User: The target is an ATP-cone domain-containing protein from a Candidatus Parcubacteria bacterium: MITVIKKGGEVEAFNLNKIKKSLVSVIERTDLSQEKKNEIVEKITKKILKFAKRRKEIFTSEIEALILMELEKECSQAMKIWREYRLAKVENP

The starting nanobody is: QVQLQESGGGLVQAGGSLRLSCAASGNTSDFSGVGWYRQAPGKEREFVAAILRDGTANYADSVKGRFTISRDNAKNTVYLQMNSLKPEDTAVYYCASGIDFYWGQGTQVTVSS

Co-folded model of the target and the binder:
């Protein structure tokens, strides 16, 4: 079982579907074609899973950094939207 | 392919500073976001900091306020300025571009008490 360590030390199970839903939510707000949107979500989801399978524990700050780096590679618009999306969540903990 | 080379490690007393460099060569058009990681003996590789192409930085909570990541795109180099070093910062430090394709060789940092 892969675990995620949140800020403050809380532990939860790694949930790829949660990450995928967030990626879809952000990608849908871009100007990309639907075909490209689907491609990027699948590509990044696959890379995140591959990374996580080699780990016992992952910090949320690490997952965030990886997602941002991968989004920047694929579509800088998406990376910026993800950053805004995450800031909105953090402001209301 | 991007080739990454870490440098700048060494032995330093607690409270001291070091600056690590991650120099990219080869096909630097793929040189995008760069992350620094560290691994102490017997521990998993731990995220330290990342910087995006646009200069936006993310930090692990354990180093926030003490470490600063920066980049010089003209030199295709990313720096990690490490201040207020503690013995628990002792590790081999690696830089990587993306998830797995751009790992460097690592540079040893040893902080004595």
């Amino acid at each position: 079982m892969i675990t995620v360590i949140k800020k403050g030390g809380e532990v939860e199970a790694f949930n790829l579907n949660k990450i995928k839903k967030s990626l879809v939510s952000v990608i849908e707000r871009t100007d990309l074609s639907q075909e490209k949107k689907n491609e990027i979500v699948e590509k990044i989801t696959k890379k995140i899973l591959k990374f996580a399978k080699r780990r016992k524990e992952i910090f949320t700050s690490e997952i965030e950094a990886l997602i941002l780096m991968e989004l920047e590679k694929e579509c800088s618009q998406a990376m910026k939207i993800w950053r805004e999306y995450r800031l909105a969540k953090v402001e209301n903990p | 392919q991007v080739q990454l080379q870490e440098s700048g490690g060494g032995l330093v007393q607690a409270g001291g500073s070091l600056r690590l460099s991650c120099a990219a060569s080869g096909n630097t058009s793929d040189f995008s976001g760069v992350g620094w990681y560290r691994q102490a003996p017997g521990k998993e590789r731990e995220f330290v900091a990342a910087i995006l192409r646009d200069g936006t930085a993310n930090y692990a909570d354990s180093v926030k306020g003490r470490f600063t990541i920066s980049r010089d795109n003209a030199k295709n180099t990313v720096y990690l300025q490490m201040n207020s070093l503690k013995p628990e910062d002792t590790a081999v430090y690696y830089c990587a571009s993306g998830i797995d394709f751009y790992w460097g060789q690592g540079t040893q940092v040893t902080v004595s008490s």

Where does it sit?

Model: On a mostly helical target surface, where L66, L68 and M69 lie near the charged E70, E72, K73 and R83. Numbering runs sequentially along each chain, without an antibody scheme. Every structure and verdict here is computed, and no affinity is measured.

User: Does L52→I + N58→A + I99→R in the nanobody leave binding intact?

Model: No, it is predicted to impair binding severely, with no reliable pose. In CDR2, L52 originally rests against target L68, M69, E72 and M79, while CDR3's I99 meets target F51 and L66. Reshaping one hydrophobic contact and charging another may both hurt.

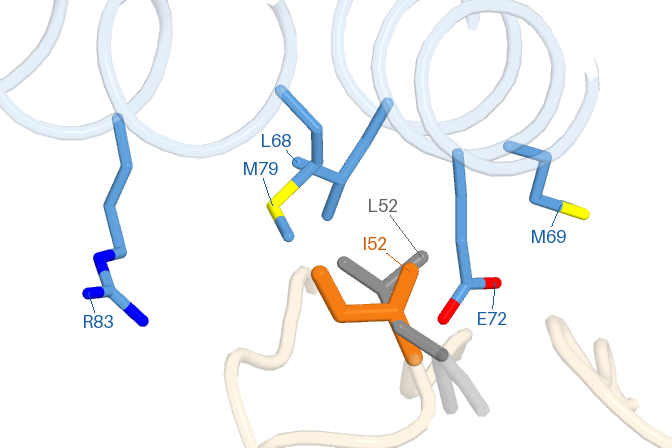
L52→I near target L68, M69, E72 and M79, with the old side chain gray, the new one orange and target residues blue. Dashes in these pictures mark polar contacts in a single prediction; some don't hold up in repeat predictions, and the text doesn't count them.

User: Would G33→P + I99→V be a gain or a loss?

Model: A large predicted loss, and the model cannot place this variant. G33, in CDR1, starts with a backbone hydrogen bond to target E72. Proline stiffens that backbone and valine shortens a packing side chain, but their effects can't be separated.

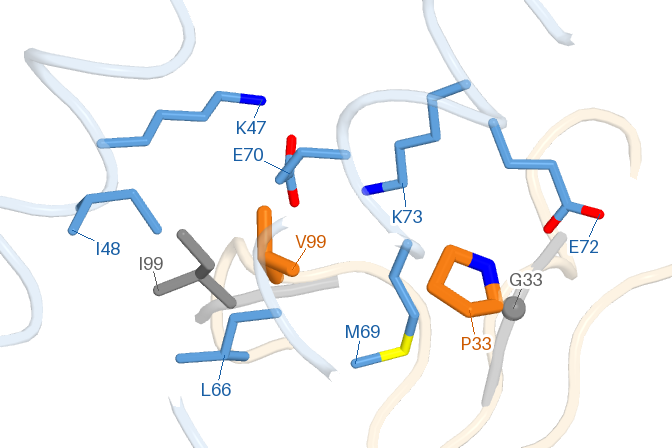
G33→P + I99→V laid onto the earlier pose, near target L66, M69 and E72.

User: Would ordering T56→W give me a better binder?

Model: Yes, a much better one by prediction, and it becomes the incumbent. This CDR2 position trades a hydrogen bond with target R83 for packing against both R83 and L68. A broad aromatic ring plausibly suits arginine's flat, charged end. Binder S97 also gains a backbone hydrogen bond to target K73.

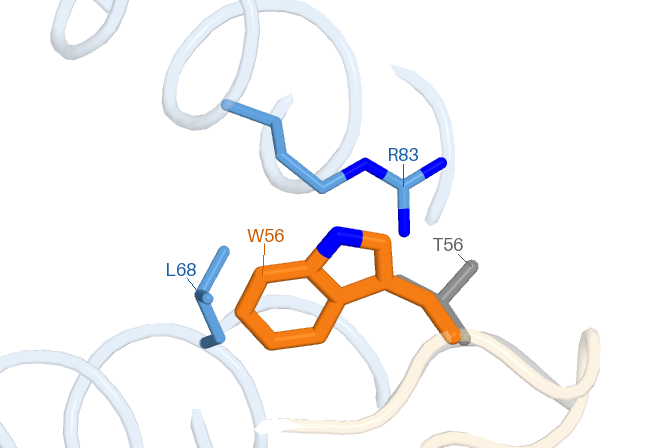
T56→W beside target L68 and R83.

User: Does R53→N make it stickier?

Model: No, less sticky in the prediction. This CDR2 position keeps its backbone hydrogen bond to target E72, although binder S97 loses its bond to target K73. Removing a positive charge near E72 might matter, but the local contacts don't explain the decline.

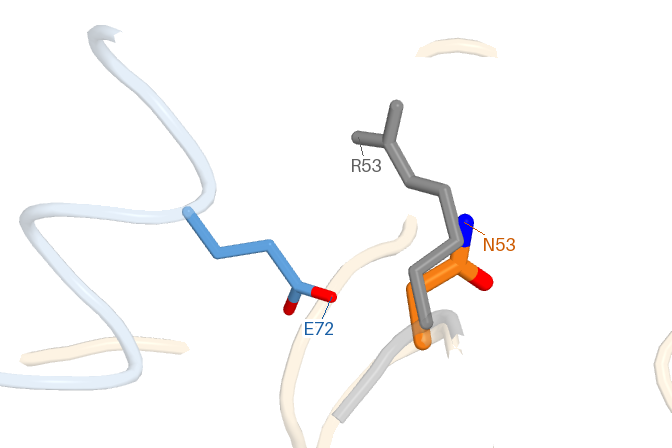
R53→N beside target E72.

User: What does S97→L + G98→L do to affinity?

Model: It lowers predicted affinity sharply, leaving no credible pose. In the incumbent's CDR3, S97 bonds to target K73 and G98 skims target L66, M69, E70 and K73. Two leucines may overcrowd that space.

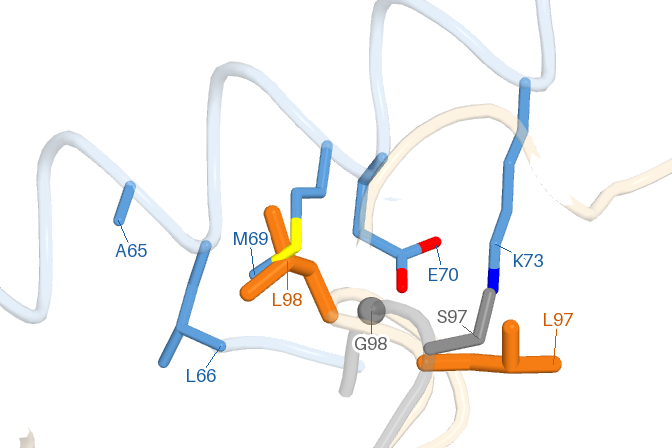
S97→L + G98→L laid onto the earlier pose, near target M69, E70 and K73.

User: Does S32→W + G33→P leave binding intact?

Model: Yes, and predicted binding improves, so both swaps join the incumbent. Position 33 exchanges its backbone bond to target E72 for packing against M69, E72 and K73, while W32 only grazes K73. Framework Y37 also picks up target F51 and L66. Proline's compact ring looks like the useful part, though neither swap is isolated.

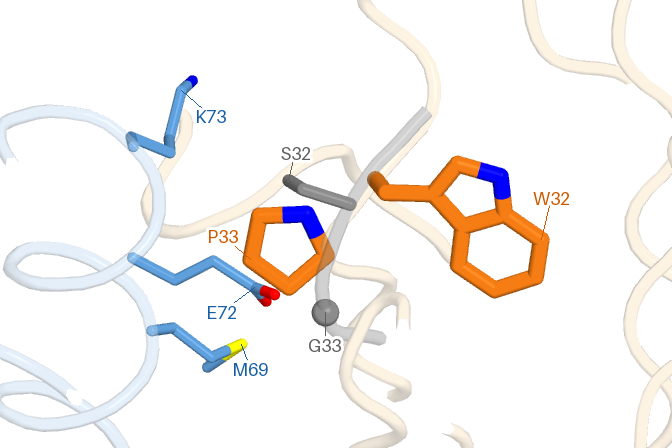
S32→W + G33→P beside target M69, E72 and K73.

User: Would L52→Y + W56→E + G98→L be a gain or a loss?

Model: A heavy predicted loss, without a dependable pose. The variant enlarges the leucine nestled by target L68 and M69, removes the ring on target R83, and adds bulk near target E70. Any of these could be responsible.

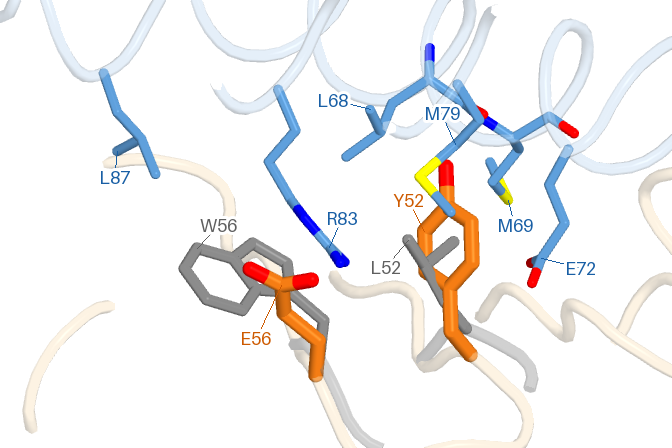
L52→Y + W56→E laid onto the earlier pose, near target L68, M69 and R83.

User: Would ordering A50→V + G98→S + F101→W give me a better binder?

Model: No, a much worse one is expected. V50 still meets target M69, and S98 adds a hydrogen bond to target E70. But CDR3's F101 packs against target K47, K50 and F51, whereas W101 finds no steady contact. That lost packing may outweigh the new bond.

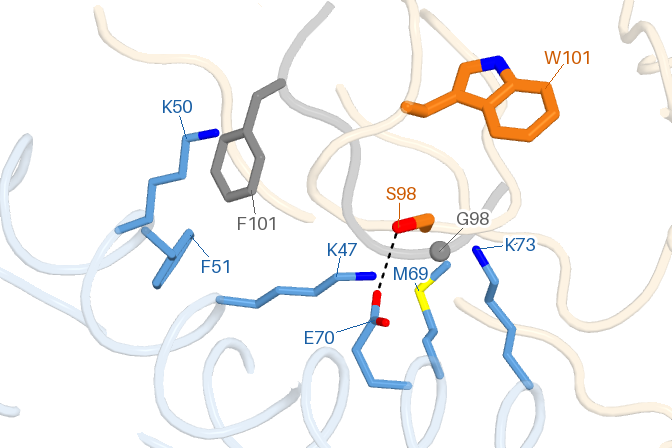
G98→S + F101→W near target K50, F51 and E70.

User: Does P33→L + G35→M make it stickier?

Model: No, far less sticky in the model, and the nanobody docks differently. Position 33 leaves target E72 and K73 for A65 while keeping M69. Position 35, formerly just brushing target M69, now meets L68. The larger side chains may not fit the original arrangement.

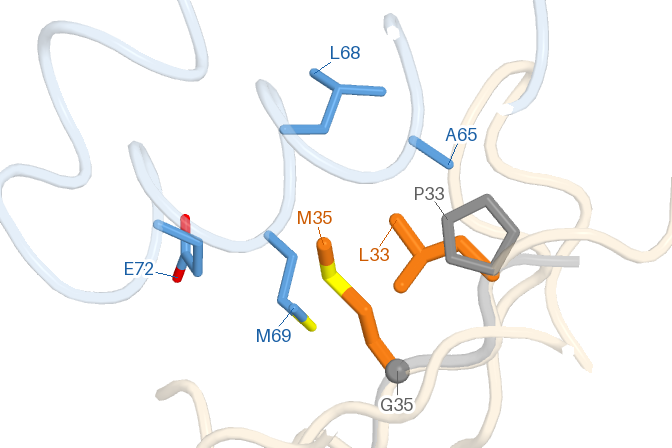
P33→L + G35→M near target A65, L68 and M69, with the old binder laid onto the new pose.

User: What does G35→D + N58→V do to affinity?

Model: Predicted affinity falls steeply, and no convincing pose emerges. Aspartate would put a charge near hydrophobic target M69, while valine alters the CDR2 contact with target A65. Either could be costly.

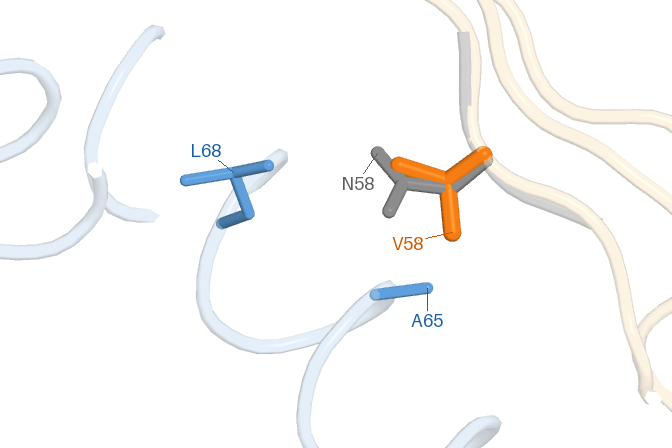
N58→V laid onto the earlier pose, near target A65 and L68.

User: Does W56→T + I99→V leave binding intact?

Model: No, predicted binding suffers badly, with no trustworthy pose. The variant removes the ring on target R83 and trims the side chain against target L66 and E70. Given tryptophan's earlier benefit, its removal is a reasonable suspect.

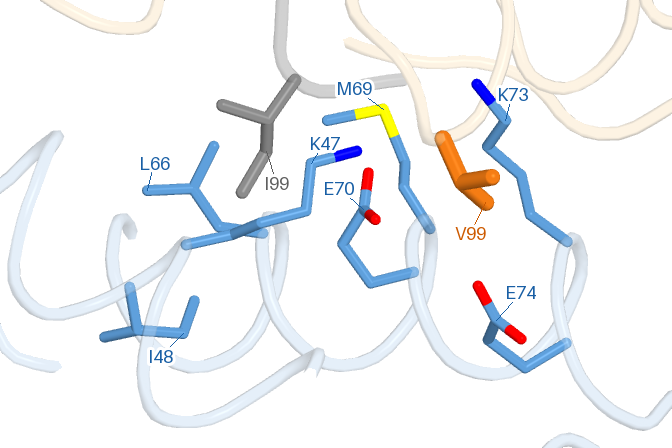
I99→V laid onto the earlier pose, near target L66 and E70.

User: Would P33→V + A50→V + W56→E be a gain or a loss?

Model: A predicted loss, in a different pose. V33 moves to target A65 and L66, and V50 leaves target M69 for F59 and E62. E56 hydrogen-bonds to target S61 instead of pairing with R83, so an opposite charge doesn't guarantee a salt bridge.

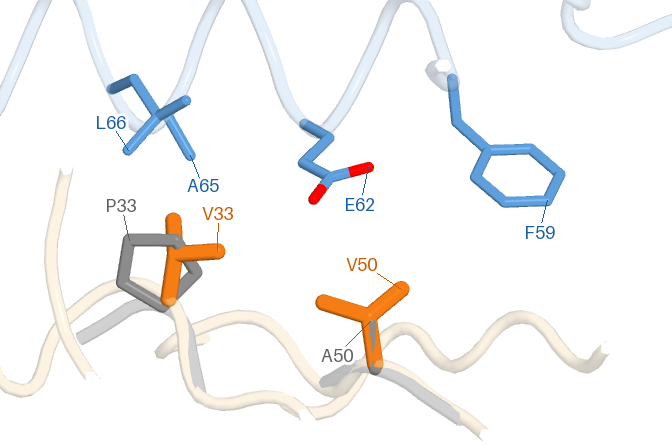
P33→V + A50→V near target F59, E62, A65 and L66, with the old binder laid onto the new pose.

User: Would ordering W32→S + S97→K + I99→V give me a better binder?

Model: Yes, a better predicted binder, and it becomes the incumbent. The restored S32 hydrogen-bonds to target E72, while K97 gives up the backbone bond to target K73. V99 keeps isoleucine's packing on target L66 and E70 and its backbone bond to E70. Valine is therefore tolerated here, but no single swap can claim the gain.

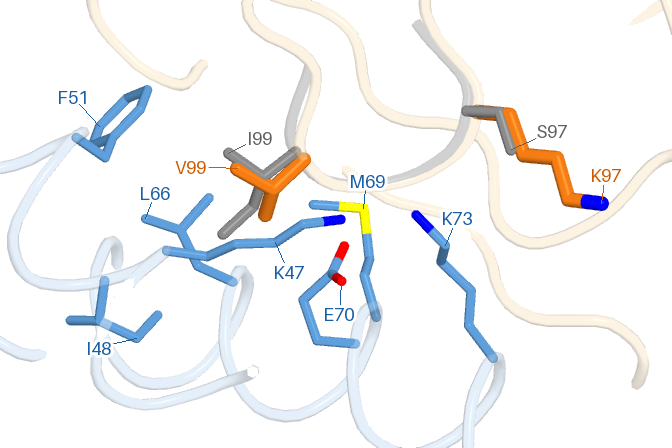
S97→K + I99→V near target L66, E70 and K73.

User: Does K97→Q make it stickier?

Model: No, about equally sticky by prediction, so K97 stays. Glutamine recovers the backbone bond to target K73, and binder V99 adds packing on target K47 and F51. Extra contacts need not improve a design, and lysine's charge appears dispensable.

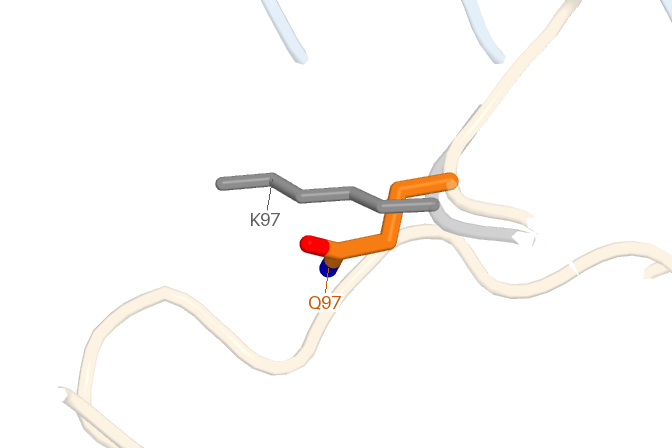
K97→Q, with no target residue close enough to be drawn.

User: What does G98→F do to affinity?

Model: It drastically lowers predicted affinity, and the model finds no reliable pose. Glycine lies lightly against target M69, E70 and K73. This lone swap suggests that the loop needs glycine's small size or backbone freedom there.

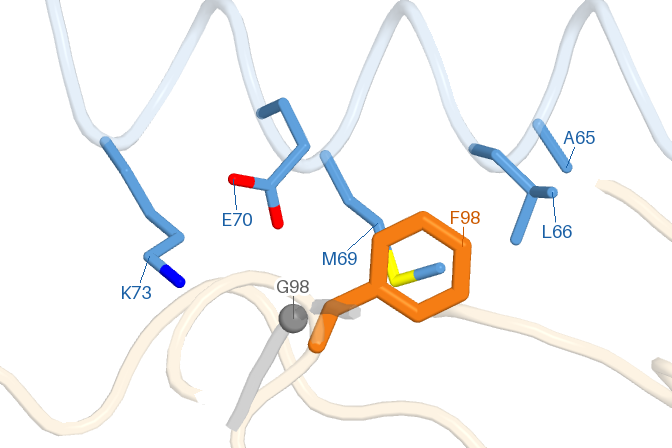
G98→F laid onto the earlier pose, near target M69, E70 and K73.

User: Does P33→Y + L52→S + N58→M leave binding intact?

Model: No, it greatly impairs predicted binding, leaving the placement uncertain. P33 and L52 both pack on target M69 and E72, and N58 rests on target A65. Enlarging two residues while stripping away leucine's hydrophobic surface probably spoils the fit.

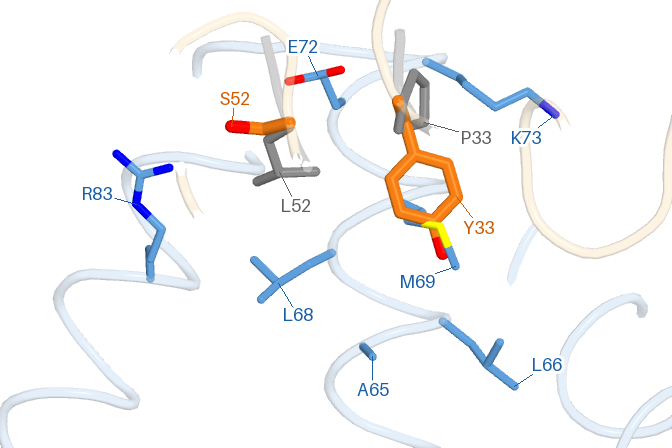
P33→Y + L52→S laid onto the earlier pose, near target L68, M69 and E72.

User: Would P33→R + R53→H + G98→Y be a gain or a loss?

Model: A large predicted loss, with no settled pose. The swaps alter proline's packing on target M69 and the residue whose backbone bonds to target E72. Tyrosine at 98 might be enough by itself, given the phenylalanine result.

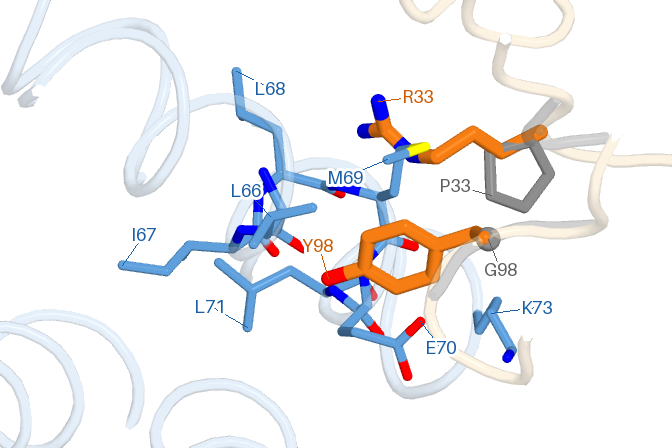
P33→R + G98→Y laid onto the earlier pose, near target M69, E70 and K73.

User: Would ordering G35→W give me a better binder?

Model: No, a far worse one in the prediction. Where glycine grazes target M69, tryptophan packs on L68 and M69, but the whole pose changes. The original fit apparently has no room for it.

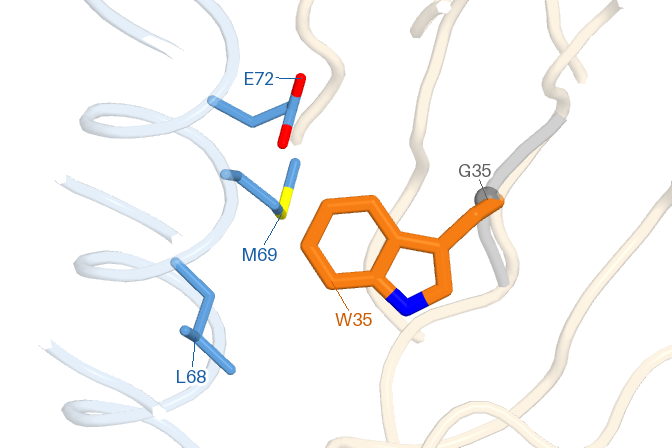
G35→W near target L68, M69 and E72, with the old binder laid onto the new pose.

User: Which design is best overall, and what does this target want?

Model: The best carries G33→P + T56→W + S97→K + I99→V and is predicted to be far better than the start, with a confidently modelled interface: QVQLQESGGGLVQAGGSLRLSCAASGNTSDFSPVGWYRQAPGKEREFVAAILRDGWANYADSVKGRFTISRDNAKNTVYLQMNSLKPEDTAVYYCAKGVDFYWGQGTQVTVSS

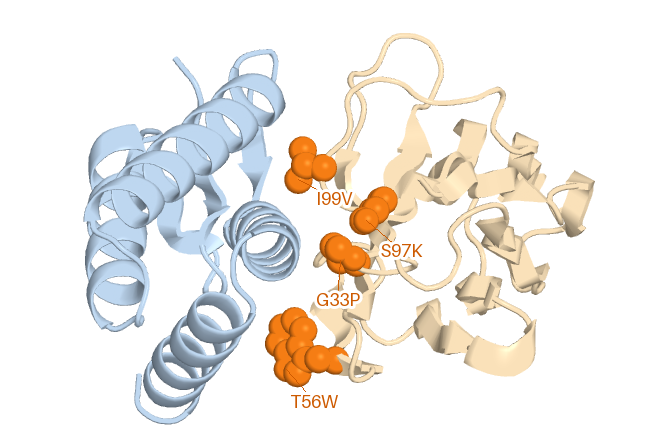
The final complex, with the target pale blue, the binder pale orange and side chains that differ from the start as orange spheres.

The predictions favor compact binder residues around target M69: P33, A50 and L52, supported by framework F47. They favor tryptophan at 56 against target R83, the clearest single gain, beside binder D54's salt bridge to that arginine. Target E72 takes hydrogen bonds from binder S32 and the backbone of R53, where arginine outperforms asparagine. In CDR3, valine or isoleucine at 99 covers target L66 and E70, and F101 covers target K50 and F51, while 97 accepts lysine or glutamine.

Above all, the predictions favor keeping glycine at binder positions 35 and 98, where bulky rings alone displace or unsettle the pose. Replacing P33, L52 or F101 also looks risky, though that evidence comes only from combined swaps.